# An antibody Fv against a PTS system protein

The starting design is an antibody Fv that sits with both chains across a loop and the neighbouring helices of its target, a PTS system protein from the Terrabacteria group. All structures and binding outcomes here are computed, not measured.

Target: MKILAVCGMGLGSGLLLRMQAEKALKQLGVQADVEVSDMGSARALSATADLIITSEELAQQLGNVKPRVVTITNFVNLAEMVAKLEEALKDR

Starting design: VH: EVQLVESGGGLVQPGGSLRLSCAASGFTSSSVAMNWVRQAPGKGLEWVGQILSKYDSYTTHYAESVKGRFTISRDDSKNSLYLQMNSLKTEDTAVYYCAREDPATPGMLYWGQGTTVTVSS VL: DIVMTQTPLSLSVTPGQPASISCKSSQSLDPDIVALLNNWVLQKPGQSPQRLIYEASKRASGVPDRFSGSGSGTDFTLKISRVEAEDVGVYYCMQIFLTLTFGQGTKLEIK

The two are predicted to dock like this:
């Protein structure tokens, strides 16, 4: 499973988003590769991704893309990431 | 290879203005934040400010010591970052560096060589 | 505001001996997040800052393996296993979280 983390909120934000996603996936017992992308590359990379994690603002800018898009409000809140990934992955 | 080259430094009187440039090469993505950092003679590194990418509406943030006097802008078509410095003070005397995150290795910075600004009567 | 506090501020080392520099972050986030955002740079005399360590413990390309970084909570350490003459300069820890925050620097000299 490939998860695409799309971030542009400032220095270190992509790294933070990837780490929080990886921690959440570990708690959920899910194996996935998390790849960080900027917005310039995101649409092309989405074609091979199973899931996208990003902010609401960037999700709107992505437009129509193949994988499900999960929006995160607080990137430092691990509980939010766990809850949203659990919901996105359970009905698959 | 990624390179950052600062220019526009020089000698200026207090109250004067100066515009610095930072030219990037070996990388053409406009989706990363760009930063200015300075170092006064014999002192440590001090963050000056940043400008975010077009995907964050080019939002700027500044250190309190320069807020209202310095303005950061960028021109993505030229891969260039600018620092407009107004109402300069002697304490603004420093080497000015540009720095940016490597999009392929988040959390790792590229640094320029620096350009020297001297504010003196 | 986030404060990065380095100790010592100055270090004089005999060639071939180890050196250790500490850095403490006032950041209140999850310790794993704080560690991930920690970097070390070296500024050699007359030069611009150069990348040394990122993500608390990863060496940048071209950095000798005598340099190592580690972190526990908000406490970070840079170690040089055997100091060489070319290691002289000022070492800065820094945190990359939305903006950049620097420690005061540690000047390393050869005794």

Numbering runs sequentially along each chain. Target L11, in the glycine-rich G8–G12 loop, lies among heavy-chain E101 and light-chain I96 and L100. The light chain also covers hydrophobic target residues L15, L16, M19 and V76, and forms salt bridges to target R18 and K23. The heavy chain reaches target V36, D38, M39 and Q61.

## CDR-H1 and the CDR3 loops

In round 1, the heavy-chain S30N+A33P variant is predicted to bind more strongly than the start, and becomes the baseline. Position 30 makes no stable target contact either way, but P33 rests on target G10, which alanine did not engage. Heavy-chain L109 and light-chain L98 gain packing on the same loop, while heavy-chain S31 and D56 release target D38 and G8. Proline may stiffen CDR-H1 in a useful shape, though neither mutation is tested alone.

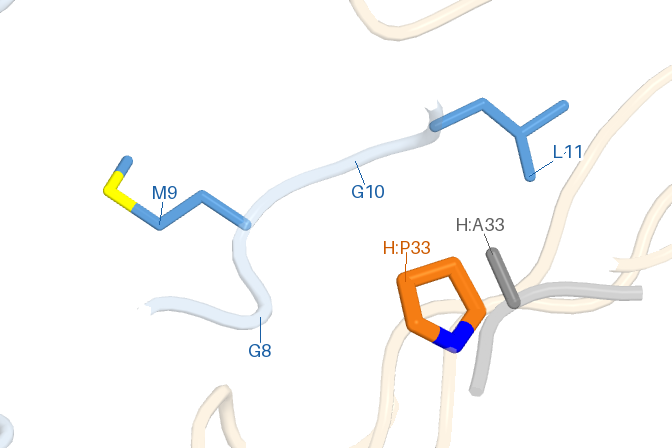
Heavy-chain A33P, with the old side chain in gray, the new one in orange and target G8–L11 in blue. The close-ups each come from a single predicted structure, whose polar contacts are dashed; the text follows the consensus of the predictions, so the two can differ.

In round 2, light-chain F97V is predicted to fall far short of the baseline. F97 spans target L16 and V76, whereas the variant has no reliable placement on the target. Valine is hydrophobic too, but presumably too short to bridge them.

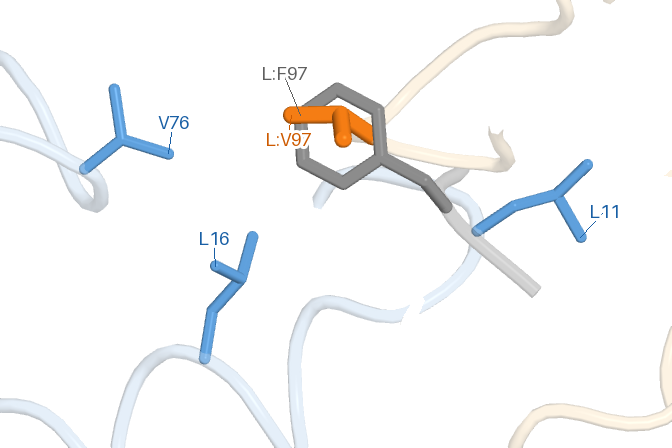
Light-chain F97V with target L11, L16 and V76.

Round 3, heavy-chain P106V, seems to hurt predicted binding badly. P106 lies against target V36, and with valine the modelled complex becomes uncertain. The two residues are similar in size, which suggests that proline's restraint on the CDR-H3 backbone matters.

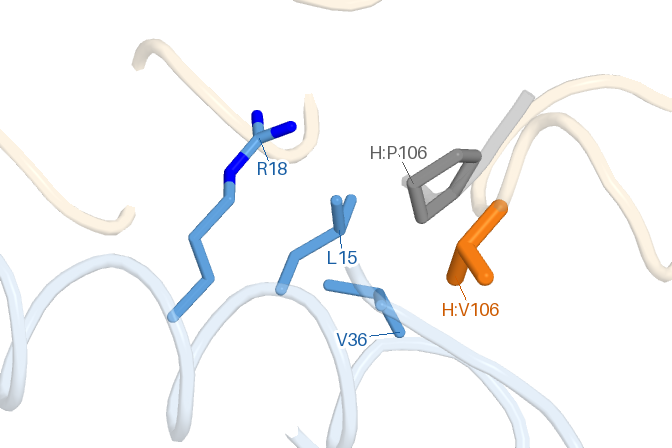
Heavy-chain P106V with target L15, R18 and V36.

## The target's G8–G12 loop and its surroundings

Introduced in round 4, heavy-chain Y55H+E101H + light-chain D32F severely compromises computed affinity. In the baseline, Y55 contacts target M39 and Q61, E101 lies against target L11 and hydrogen-bonds to the G12 backbone, and D32 pairs with target K23. Phenylalanine cannot keep that salt bridge, but with three changes and no dependable pose, the loss cannot be assigned.

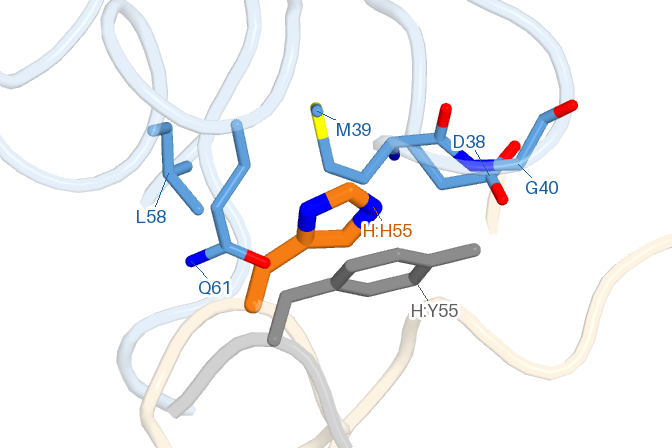
Heavy-chain Y55H, laid onto the earlier design's pose, with target M39, L58 and Q61.

In round 5, heavy-chain E101T + light-chain L29Y is modelled as a much weaker binder than the baseline. Its position on the target is unresolved. Threonine probably cannot reach the target G12 backbone as glutamate does, and tyrosine may crowd target V76, where L29 fits.

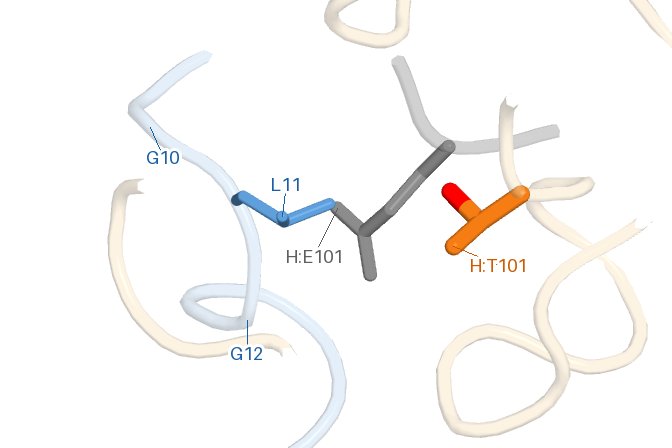
Heavy-chain E101T with target G10, L11 and G12.

Under round 6's heavy-chain P33S+E101D + light-chain L98T, binding is expected to be strongly disfavoured. All three original residues hold the target loop: P33 and L98 touch G10, L98 shares a backbone hydrogen bond with L11, and E101 bonds to G12. No convincing complex emerges. Aspartate keeps the charge but is one carbon shorter, so reach may matter, although either accompanying mutation could be responsible.

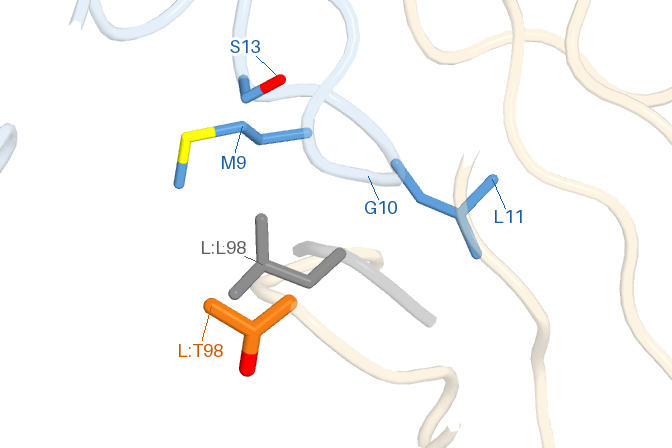
Light-chain L98T with target M9, G10, L11 and S13.

In round 7, the heavy-chain P33G+L52N+P106E variant is predicted to bind far less strongly. It replaces the prolines on target G10 and V36, and a leucine that grazes target M9 and G10. The new contacts are uncertain, but losing both prolines plausibly loosens two binding loops at once.

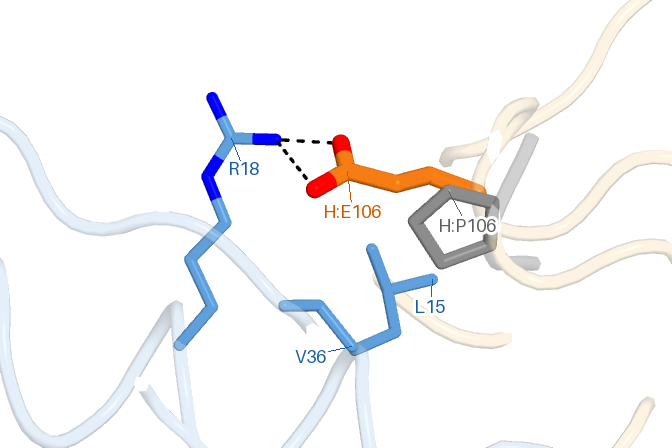
Heavy-chain P106E with target L15, R18 and V36.

In round 8, heavy-chain R100W underperforms the baseline in the prediction. Arginine only brushes target L11, and tryptophan finds no lasting contact. Heavy-chain L109 loses target L11 and light-chain L98 loses target G10, while heavy-chain S31 and P33 pick up target D38 and L11. The cost looks indirect, as though the bulky ring shifts its neighbours.

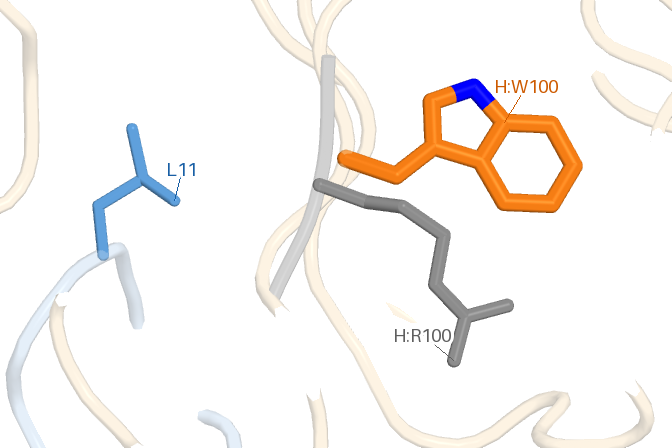
Heavy-chain R100W with target L11.

Round 9, heavy-chain Q50Y+S53N, appears to do great harm to modelled binding. Q50 has no consistent target contact, S53 just skims target G8, and the variant cannot be placed reliably. The contacts do not explain the loss; perhaps the larger side chains distort CDR-H2.

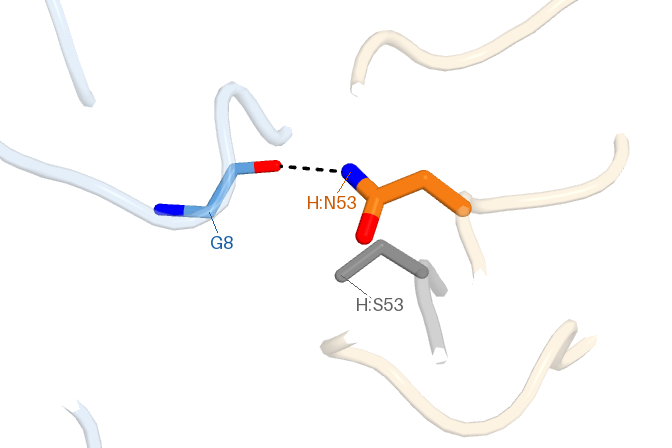
Heavy-chain S53N with target G8.

In round 10, heavy-chain R100A + light-chain D32Q gives a sharply reduced predicted affinity. No clear pose results. Glutamine lacks the charge that pairs D32 with target K23, while R100, despite scarcely touching target L11, may support CDR-H3 from within. Either loss could matter.

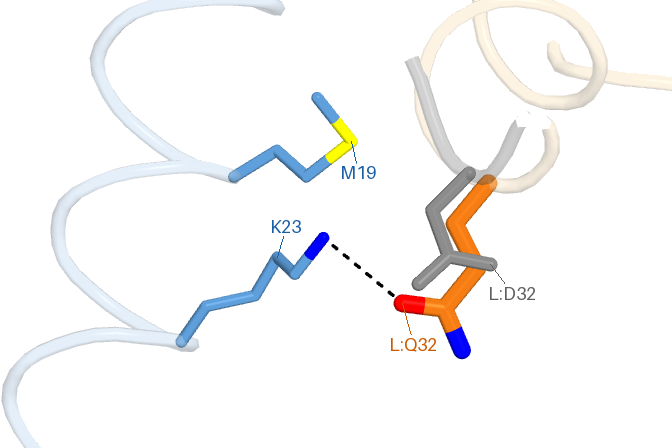
Light-chain D32Q with target M19 and K23.

In round 11, heavy-chain P33Y+E101H + light-chain F97L is computed to be a far weaker binder. With the pose undetermined, the old contacts are the only guide. Tyrosine may be too large against target G10, histidine may miss the target G12 backbone, and leucine offers less surface to target L16 and V76.

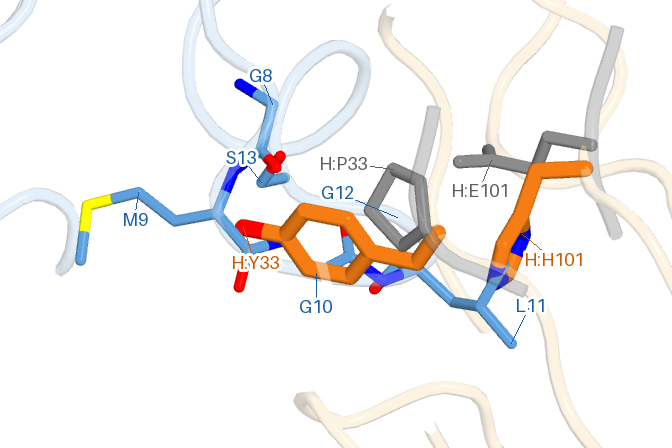
Heavy-chain P33Y+E101H, laid onto the earlier design's pose, with target G8–S13.

## CDR-H2, CDR-H1 and the light-chain loops

Under round 12's heavy-chain D56L + light-chain D30W+L36A, binding is expected to be favoured, and this variant replaces the round 1 design as the baseline. D56 sat close to the like-charged target E57, whereas L56 nestles against target G8, M9, E57 and L58. W30 trades a salt bridge to target K23 for packing on target V76, and A36 still touches target M19.

Elsewhere, heavy-chain S31 gains target D38 and G40, and light-chain L37 gains target L15. Heavy-chain Y55 loses its packing on target Q61, and light-chain L29 leaves target V76. Exchanging charge repulsion for hydrophobic packing is an attractive explanation, but L56 is not tested alone.

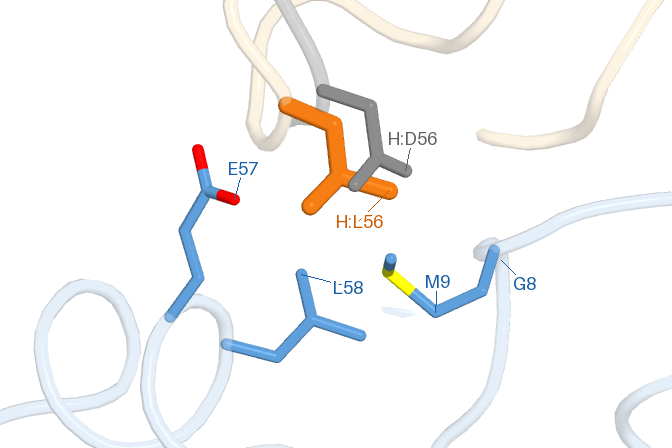
Heavy-chain D56L with target G8, M9, E57 and L58.

In round 13, the heavy-chain Y55T + light-chain L98T variant is predicted to bind much less strongly. Y55 lies on target M39 and L98 bonds to the target L11 backbone, but their replacements yield no trustworthy complex. Threonine lacks tyrosine's broad ring, and at position 98 its branching near the main chain may disturb the hydrogen bond.

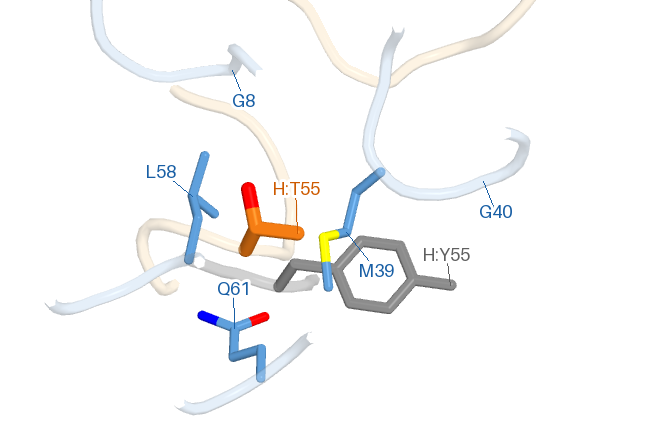
Heavy-chain Y55T with target M39, G40, L58 and Q61.

In round 14, heavy-chain V32I+N35L + light-chain L98G falls below the baseline in computed binding. I32 packs more fully on target D38 than valine did, and L35 keeps asparagine's contact with target L11, but G98 loses the backbone hydrogen bond to that leucine. Heavy-chain P33, P103 and L109 also shed contacts, while heavy-chain P106 and light-chain I96 gain some. Glycine may be too flexible to hold the bond in place, though the other mutations could contribute.

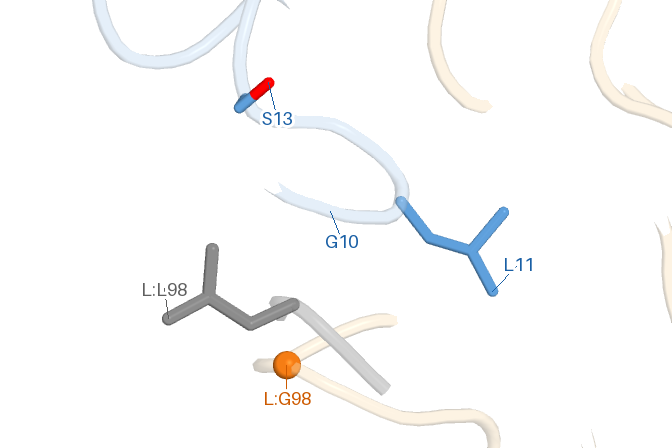
Light-chain L98G with target G10, L11 and S13.

Round 15, light-chain W30D, seems to help predicted binding, and is carried forward. Tryptophan's contact with target V76 goes, and the restored aspartate finds no regular partner, not even target K23. Light-chain L29 returns to target V76, heavy-chain P103 gains target S37, and heavy-chain S31 exchanges a hydrogen bond to target G40 for one to D38. Light-chain I33 and L37 lose target L16 and G12. Tryptophan may have been displacing L29, and round 12's gain probably came from one or both of its other mutations.

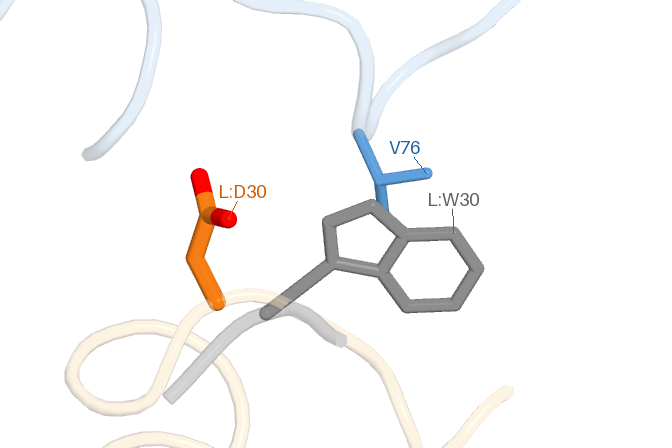
Light-chain W30D with target V76.

## The whole interface

The best design is the round 15 variant, predicted to bind far better than the start. It carries heavy-chain S30N+A33P+D56L + light-chain L36A, and its interface is modelled with confidence.

Final design: VH: EVQLVESGGGLVQPGGSLRLSCAASGFTSNSVPMNWVRQAPGKGLEWVGQILSKYLSYTTHYAESVKGRFTISRDDSKNSLYLQMNSLKTEDTAVYYCAREDPATPGMLYWGQGTTVTVSS VL: DIVMTQTPLSLSVTPGQPASISCKSSQSLDPDIVAALNNWVLQKPGQSPQRLIYEASKRASGVPDRFSGSGSGTDFTLKISRVEAEDVGVYYCMQIFLTLTFGQGTKLEIK

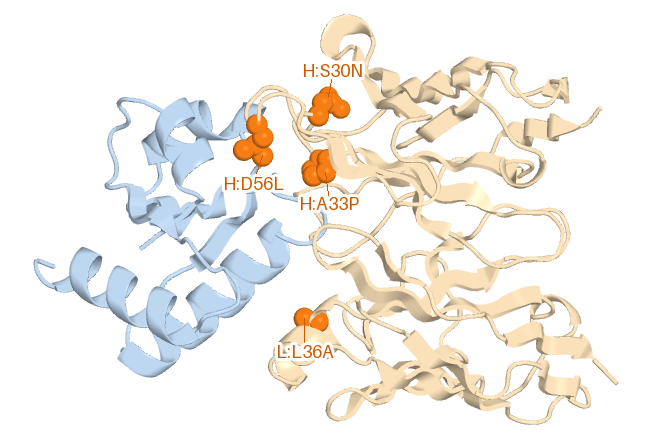
The final complex, with the target in pale blue, the binder in pale orange and side chains that differ from the start as orange spheres.

The predictions favour a close grip on the target's G8–G12 loop. Heavy-chain N35 and L109 and light-chain I96 and L100 enclose target L11, while heavy-chain E101 and the backbone of light-chain L98 hydrogen-bond to the loop's main chain. Every variant altering either of these last two is predicted to fare worse, though always with other mutations present. The better designs also put proline at heavy-chain 33, and leucine rather than an acid at heavy-chain 56, beside target E57.

Around that core, single mutations support a large hydrophobic ring at light-chain 97, proline at heavy-chain 106, and arginine over tryptophan at heavy-chain 100. Combined mutations suggest, less firmly, keeping heavy-chain Y55 on target M39 and light-chain D32 opposite target K23. The predictions argue against a bulky ring at light-chain 30, against shortening the side chains that reach the target loop, and against assuming that a residue with little target contact is free to change.